The target was a cupin type-2 domain-containing protein from Eubacteriales. Its binding site spanned several strands and neighbouring loops, with a mix of aromatic, polar and charged residues.

Target sequence: MEIVNFLRQPAQIESVHGGEGLCRNCRVLGPESFDTPVRFLYYTVLPSGASFGEHTHGDDNEVYLVLEGSGLYSMNGEAASVEAGDVLINKPFAFHFLKNTGDSEMRVLVFEVYNR

Starting antibody Fv: VH: QVQLPESGPRLVKPSETLSLTCSVSGESINSINKYWTWIRQHPGKGLEWIGNIISIGFANYSPSLKTRLTISIDTSKNQFYLRLNSATAADTAVYYCARLGLVRLSDDHEGLAMDVWGQGTTVTVSS VL: DIVMTQSPLSLPVTPGEPASISCRSSQSLEVSPGYAMVDWYLQKPGQSPQLLIYLLSNRFSGVPDRFSGSGSGTYFTLKISRVEAEDVGVYYCMQALEAPLTFGQGTKVEIK

Here is the predicted structure of the unmutated complex.
């Protein structure tokens, strides 16, 4: 039985994909924790005005779960405002970006699933 | 056929604002899945990405230029713009506009590449 | 920022012979098996750059099949199987993994 509390895991204070500001970025689970094609699970806290820089992934889906806060999200040049409860799906090879545009911290779970 | 002619003053005085226009023809600049991009090339040097903008007006900037740089878009004129404040001789370059657009990777997938470039415009910053 | 380093910076060639240009990135550009976020551009004399190769090995529309891209991790290669006179110019690799997008220094290919 493996139980991990992501609120109690150590985090790195770092720029995420060359974005603005410094985020608390926690690699909660890696591929070693999964028998299926789930690559990782991250918990990331973006201070107000911080962002995940514009970047891409390979042949996979990456999912952002917005737990708290609000922001601006874009995928392949299409943008939308996002808020807590939103689930954002980054398509294979898509260039994407997320910014905390709110006044408080934005809290996001991130996981990635390989295609087949 | 999509074309991206650049235009603007060829000579800019130090401390003034460098301003350029990219006029998009053959396509609406309001189309989705496009990054309207500025690239520059210093004399005898390589290419430098400056920044881009999407149709709703959200822009990204090179960190080295961010404090002086504004990129904007006017969808009614089918144009996007570069403004670089406080110009110096180090800003002398050929400036290109380019489209970062979707290219086919496979039947089910697409990627992004700079598939259309303007002809370039030379800007000299000198007194 | 991801640094792209090209080698060689100058490449004199004889028409009909193969040519090879390498590009090294400061971090891995590999995103999936067979996919890396590296593009190749050619700037012919007096012209603007043009796309040759995207996402490691994909030839852009209209690019002759004598051009090929390969590599993995942090090391990438553009090959020209038989150089033609029209292939002269400056070749650039570019990483497309994350903003700011960054180019190599360029490789000038010219007839010797």
């Amino acid at each position: 039985m493996e139980i991990v509390n992501f609120l109690r895991q150590p985090a790195q204070i770092e720029s995420v994909h060359g974005g603005e500001g410094l985020c608390r970025n926690c690699r909660v689970l890696g591929p070693e924790s999964f028998d299926t094609p789930v690559r990782f699970l991250y918990y990331t806290v973006l201070p107000s005005g911080a962002s995940f820089g514009e970047h891409t992934h390979g042949d996979d889906n990456e999912v952002y779960l917005v737990l708290e806060g609000s922001g601006l999200y874009s995928m392949n040049g299409e943008a939308a405002s996002v808020e807590a409860g939103d689930v954002l799906i980054n398509k294979p090879f898509a260039f994407h970006f997320l910014k905390n545009t709110g006044d408080s911290e934005m809290r996001v779970l991130v996981f990635e699933v390989y295609n087949r | 056929q999509v074309q991206l002619p650049e235009s603007g003053p060829r000579l800019v005085k130090p401390s003034e604002t460098l301003s350029l226009t990219c006029s998009v023809s053959g396509e609406s600049i309001n189309s989705i899945n496009k990054y309207w991009t500025w690239i520059r090339q210093h004399p005898g040097k390589g290419l430098e990405w400056i920044g881009n903008i999407i149709s709703i007006g959200f822009a990204n900037y090179s960190p080295s230029l961010k404090t002086r740089l504004t990129i904007s878009i006017d969808t009614s004129k089918n144009q996007f713009y570069l403004r670089l404040n406080s110009a110096t001789a180090a800003d002398t370059a050929v400036y290109y506009c380019a489209r970062l657009g979707l290219v086919r990777l496979s039947d089910d997938h697409e990627g992004l590449a700079m598939d259309v470039w303007g002809q370039g415009t030379t800007v000299t910053v000198s007194s | 920022d991801i640094v792209m380093t090209q080698s060689p910076l100058s490449l004199p060639v004889t028409p009909g012979e193969p040519a090879s240009i390498s590009c090294r990135s400061s971090q891995s550009l590999e995103v999936s098996p067979g996919y890396a976020m590296v593009d190749w551009y050619l700037q012919k004399p007096g012209q603007s750059p043009q796309l040759l190769i995207y996402l490691l090995s994909n030839r852009f529309s209209g690019v002759p099949d004598r051009f090929s891209g390969s590599g993995s991790g942090t090391y990438f290669t553009l090959k020209i199987s038989r150089v033609e006179a029209e292939d002269v110019g400056v070749y650039y690799c570019m990483q497309a993994l994350e903003a700011p997008l960054t180019f190599g220094q360029g490789t000038k290919v010219e007839i010797k």

Nothing was tested at the bench: all structures and effects on binding were computed. Numbering is sequential along each chain. Binder residues are marked heavy or light, and unmarked residues belong to the target.

## Heavy H109M

Heavy H109M was predicted to reduce affinity. In the starting design, this CDR-H3 histidine hydrogen-bonded to Asp59 and lay against Pro92 and Phe93. Methionine lacks both the ring and its polar nitrogens, which may explain the loss, although the variant could not be placed reliably on the target.

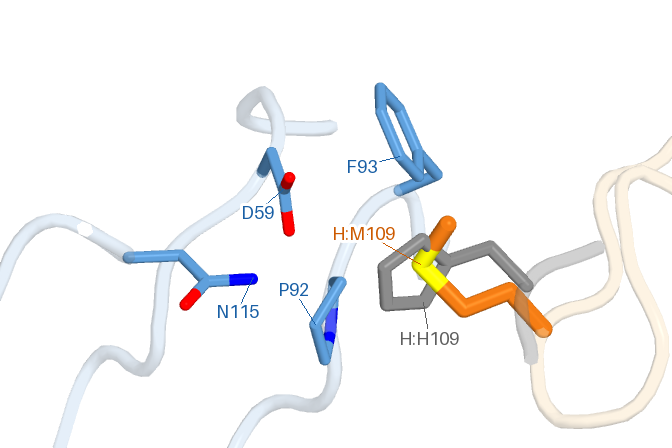
Heavy H109M is shown near target Asp59, Pro92 and Phe93, with the old side chain gray, the new one orange and target residues blue. The close-ups each come from a single predicted structure, whose polar contacts are dashed; a bond that most other predictions lack is treated as absent in the text.

## Light V31F/L97R

Next to the working design, still the starting Fv, light V31F/L97R bound far worse in the model. Light Val31 had rested against His57, Gly58 and Phe93, while light Leu97 shared a backbone hydrogen bond with Thr56. The larger replacements may have crowded this target loop, but their contacts were uncertain and their effects could not be separated.

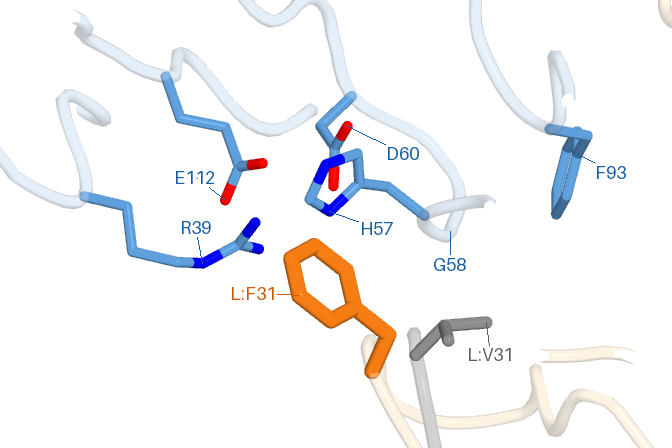
Light V31F is shown with target residues including His57, Gly58 and Phe93.

## Heavy L105Y

The binder with heavy L105Y was expected to bind much less avidly than the working design. The CDR-H3 leucine had made a nonpolar contact with Phe93. No dependable complex emerged with tyrosine, whose broad, rigid ring may have been a poor match for the leucine's space.

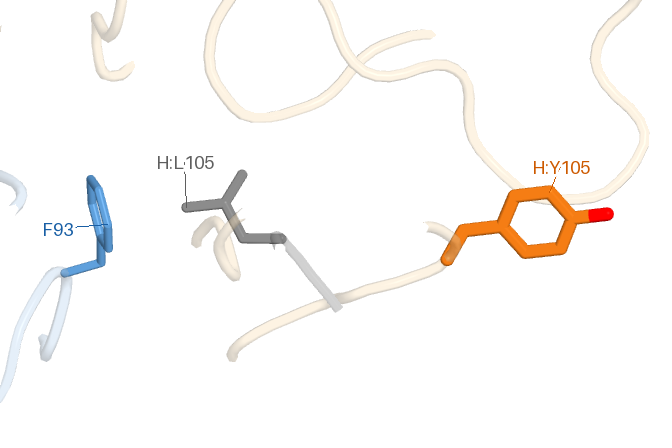
Heavy L105Y is overlaid on the earlier design's pose beside target Phe93.

## Heavy L105E

Adding heavy L105E was predicted to weaken binding. A carboxylate is an unlikely substitute for leucine against the ring of Phe93, though the new arrangement remained unresolved. The penalty was smaller than with tyrosine, so polarity alone did not explain this position's preferences.

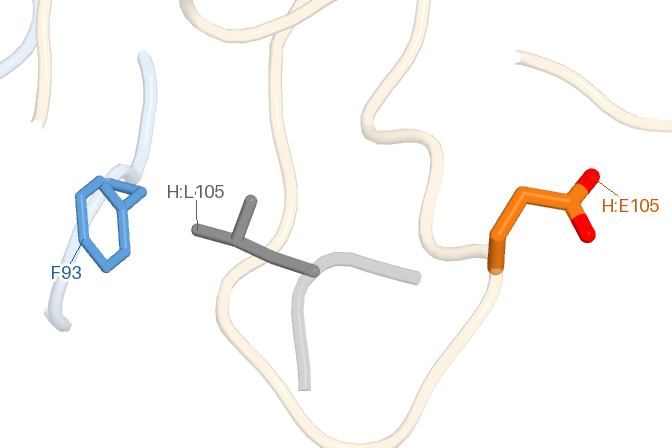
Heavy L105E is superimposed on the earlier design's pose next to target Phe93.

## Heavy N33S/L112Q

Heavy N33S/L112Q was flagged for a predicted loss of affinity. Heavy Asn33 had hydrogen-bonded to the Asn76 backbone through both its main chain and its side chain, and heavy Leu112 had leaned on Phe95. Serine might fall short of Asn76, and glutamine might be too polar for Phe95, but there was no trustworthy structure or single substitution to distinguish these possibilities.

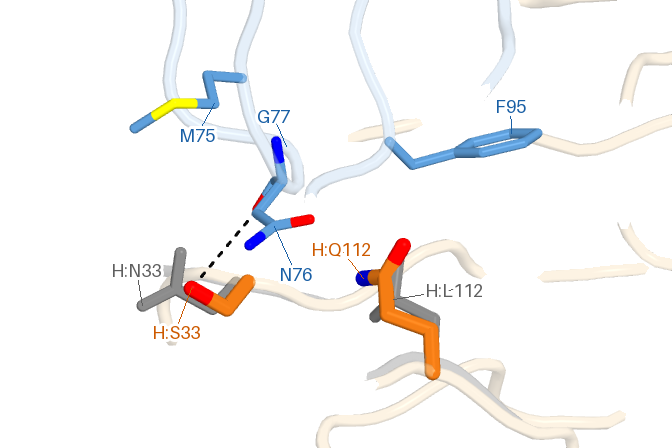
Heavy N33S/L112Q is shown with target Met75, Asn76, Gly77 and Phe95.

## Heavy N33D/L105E

The heavy N33D/L105E variant was dropped, with far worse computed binding. Its binding geometry was uncertain, but it fared worse than heavy L105E alone, suggesting that aspartate added to the cost of replacing the leucine at Phe93. Unlike asparagine, a charged aspartate side chain cannot donate a hydrogen bond to the Asn76 backbone.

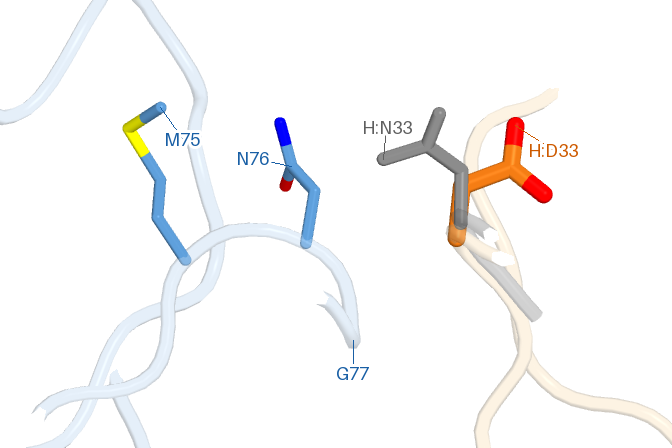
Heavy N33D is shown beside target Met75, Asn76 and Gly77.

## Light V31L

Light V31L was predicted to be strongly affinity-reducing. Leucine kept the hydrophobic character of valine but added a carbon and moved the branch outward, and the model no longer settled on a bound arrangement. The fit of this CDR-L1 position against His57, Gly58 and Phe93 probably depended on a compact side chain.

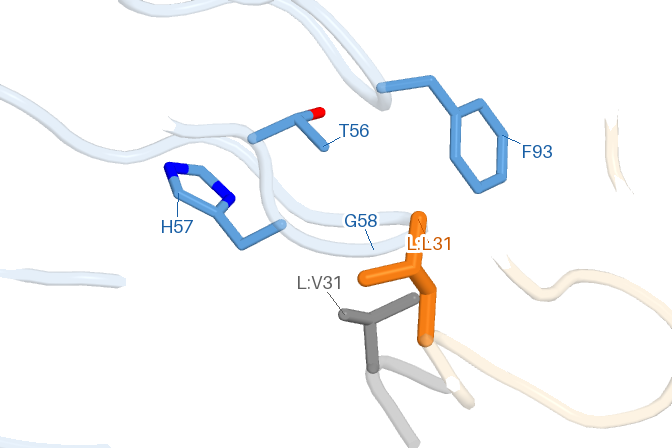
Light V31L is shown with target Thr56, His57, Gly58 and Phe93.

## Heavy L105M

Compared with the working design, heavy L105M had far poorer modelled binding. Even this flexible, nonpolar replacement gave no reliable placement. Together with the tyrosine and glutamate variants, it suggested that the Phe93 contact depended on leucine's particular branched shape.

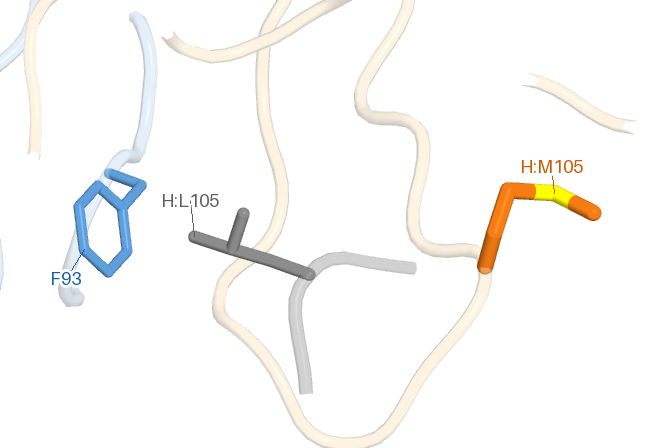
Heavy L105M is laid onto the earlier design's pose near target Phe93.

## Light L97G

The binder carrying light L97G was expected to hold the target less tightly than the working design. The CDR-L3 leucine had bonded to Thr56 backbone to backbone, which glycine could in principle also do. Greater loop flexibility was a possible cause, but the new contacts could not be established.

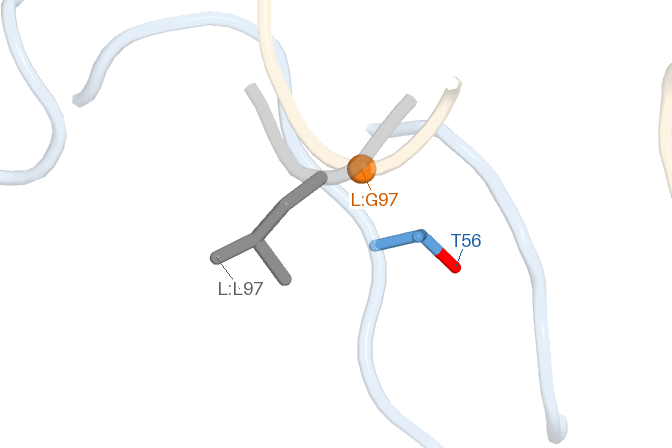
Light L97G is shown beside target Thr56.

## Heavy Y35F

Introducing heavy Y35F made predicted binding much weaker. This CDR-H1 tyrosine had nestled among Glu54, Asn76, Gly77 and Phe95, hydrogen-bonding to Glu54 and the Gly77 backbone. Phenylalanine lacks only the hydroxyl, so that group probably helped anchor the starting interface, although the variant yielded no credible complex to inspect.

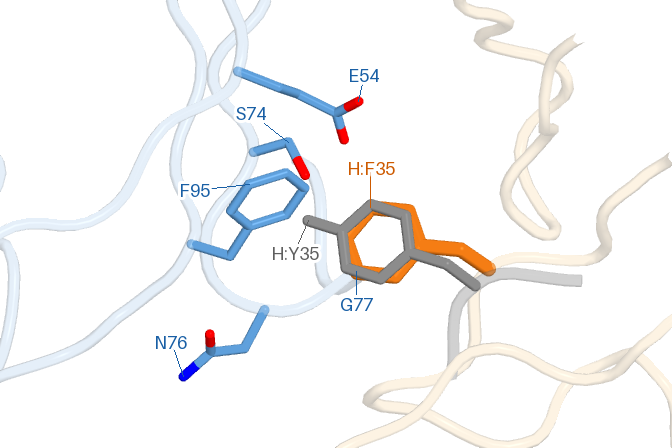
Heavy Y35F is shown among target Glu54, Ser74, Asn76, Gly77 and Phe95.

## Heavy K34R/G111R

Heavy K34R/G111R registered a predicted affinity gain and became the working design. Both before and after, heavy position 34 only grazed Asn76 and Gly77, and heavy position 111 scarcely reached Phe93. Heavy Tyr35 also lost its bond to the Gly77 backbone. These contacts did not explain the gain, and neither arginine was tested alone.

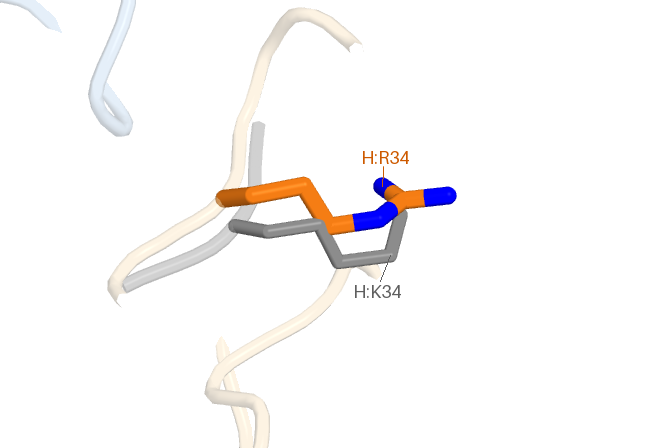
Heavy K34R is shown with no target residue close enough to be drawn.

## Light A99S

The light A99S variant was kept for its better computed binding. Serine preserved alanine's backbone pairing with Glu54 and added a side-chain hydrogen bond and close packing with the same residue. A small hydroxyl donor appeared to suit this carboxylate, even though heavy Tyr35 gave up its own bond to Glu54.

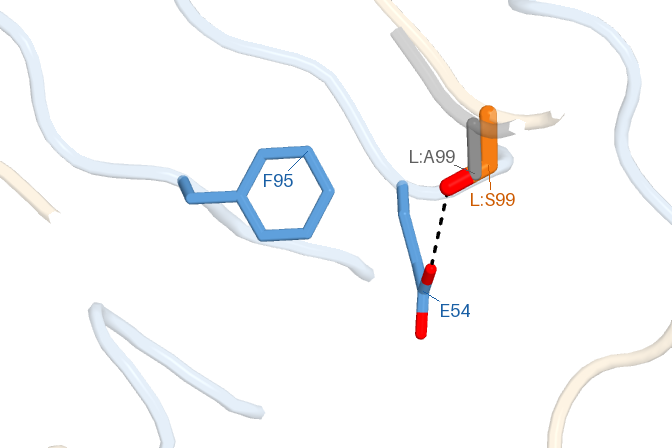
Light A99S is shown with target Glu54 and Phe95.

## Light L55Y

Light L55Y was predicted to lower affinity sharply. The CDR-L2 tyrosine met Phe93 as leucine had, but contacts shifted elsewhere. Heavy Tyr35 recovered its bonds to Glu54 and the Gly77 backbone and its contact with Asn76. Meanwhile, heavy Asn52 lost a hydrogen bond to Glu54, heavy Asn60 lost its packing there, and heavy Ile54 parted from Phe97. The larger ring may have nudged the Fv at the expense of CDR-H2.

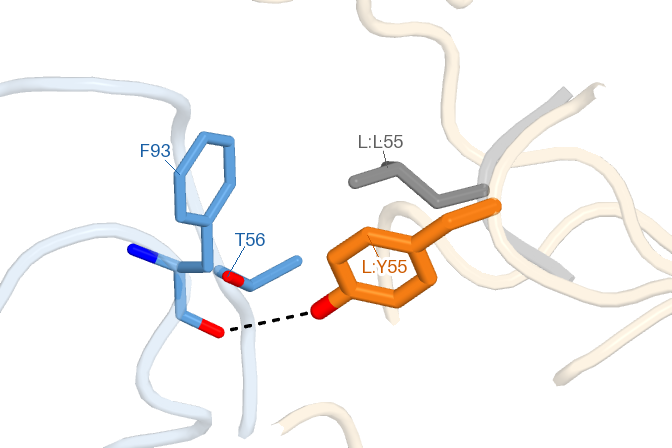
Light L55Y is shown near target Thr56 and Phe93.

## Heavy N60R/light S99R

Relative to the working design, heavy N60R/light S99R was modelled to bind far worse. Heavy Asn60 and light Ser99 had each sat against Glu54 and hydrogen-bonded to it. Arginine can pair with glutamate, but two long, like-charged side chains may not have fitted there. The bound geometry was undetermined, and neither substitution could be blamed individually.

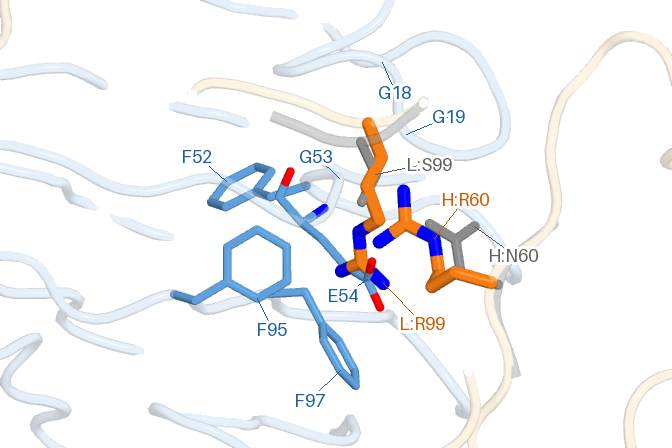
Heavy N60R/light S99R is overlaid on the earlier design's pose, with target residues including Phe52, Glu54, Phe95 and Phe97.

## Light A96F

The binder with light A96F was expected to bind more avidly and became the working design. Alanine had hardly reached Thr56, whereas phenylalanine packed against Thr56 and Phe95 and bonded to Thr56 through its own backbone. Heavy Tyr35 regained its bond to Glu54. The ring probably filled unused space, outweighing the loss of heavy Asn33's backbone pairing with Asn76 and heavy Leu100's contact with Phe95.

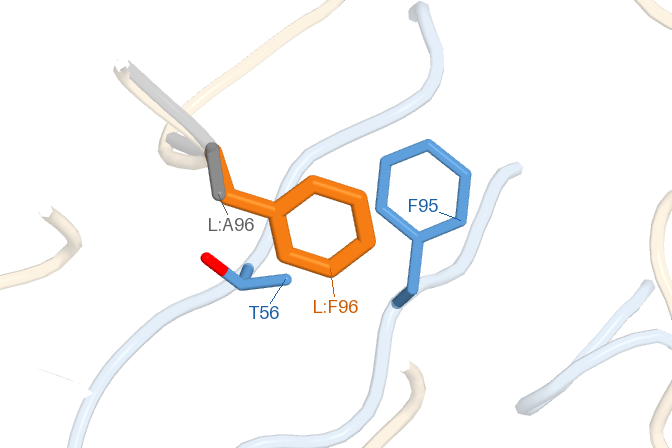
Light A96F is shown with target Thr56 and Phe95.

## Heavy I54S/light V31Q

Adding heavy I54S/light V31Q greatly weakened predicted binding. Heavy Ile54 had lain against Phe97, while serine found no lasting partner. Light Gln31 kept the His57 contact and bonded through its backbone to Arg39, but lost Gly58. Heavy Tyr35 left Glu54 and hydrogen-bonded to Ser74. Lost packing at either substituted position could have contributed.

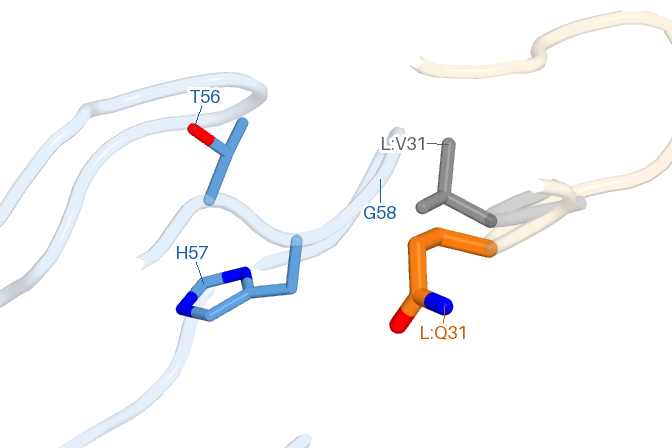
Light V31Q is shown beside target Thr56, His57 and Gly58.

## Heavy N60T/light M37Q

Heavy N60T/light M37Q was flagged for a predicted gain in affinity and was retained. Heavy Thr60 maintained asparagine's hydrogen bond and packing with Glu54. Light Gln37 kept methionine's contact with Thr56 and added hydrogen bonds to Thr56 and the His57 backbone, while heavy Ile54 gained contact with Gly77. An amide plausibly suited this polar loop, but the two substitutions were not tested separately.

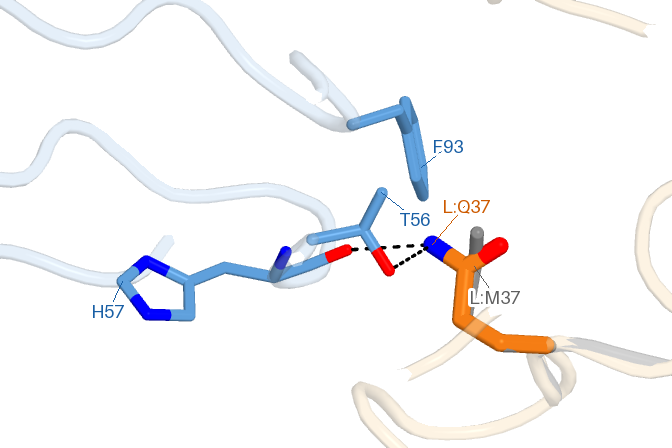
Light M37Q is shown with target Thr56, His57 and Phe93.

## The resulting design

The best design combined heavy K34R/N60T/G111R with light M37Q/A96F/A99S. Its predicted binding was far better than that of the starting Fv, and its interface was modelled with confidence.

Final sequence: VH: QVQLPESGPRLVKPSETLSLTCSVSGESINSINRYWTWIRQHPGKGLEWIGNIISIGFATYSPSLKTRLTISIDTSKNQFYLRLNSATAADTAVYYCARLGLVRLSDDHERLAMDVWGQGTTVTVSS VL: DIVMTQSPLSLPVTPGEPASISCRSSQSLEVSPGYAQVDWYLQKPGQSPQLLIYLLSNRFSGVPDRFSGSGSGTYFTLKISRVEAEDVGVYYCMQFLESPLTFGQGTKVEIK

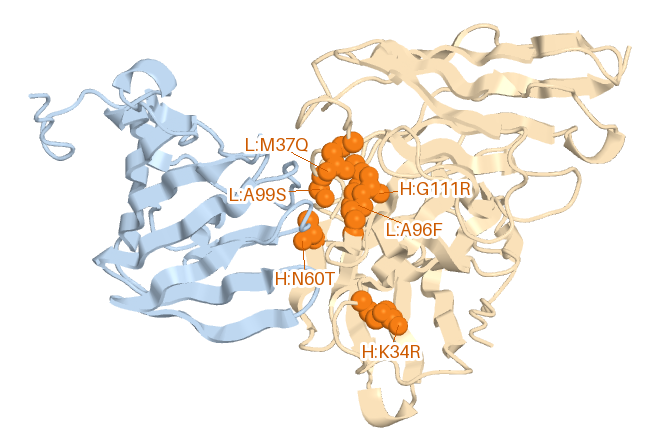
The whole final complex is shown with the target pale blue, the binder pale orange and the side chains that differ from the start as orange spheres.

The predictions favored neutral hydrogen-bond donors around Glu54, supplied by heavy Tyr35, heavy Asn52, heavy Thr60 and light Ser99. Along the loop from Thr56 to Gly58, they favored compact light Val31, the retention of light Leu97 and, as part of a paired change, the amide of light Gln37. The target's aromatic residues called for closely fitted partners: heavy Leu105, heavy His109 and light Leu55 at Phe93, light Phe96 and heavy Leu112 at Phe95, and heavy Ile54 and heavy Phe58 at Phe97. Arginines at heavy positions 34 and 111 were favored together, for no clear structural reason.

The predictions disfavored removing the heavy Tyr35 hydroxyl, replacing heavy Leu105 or heavy His109, enlarging light Val31 or light Leu55, putting glycine at light position 97, and placing a pair of arginines at Glu54. The clearest computed gains came from extending small residues to add a hydrogen bond or a packing contact while leaving the well-fitted hydrophobic side chains in place.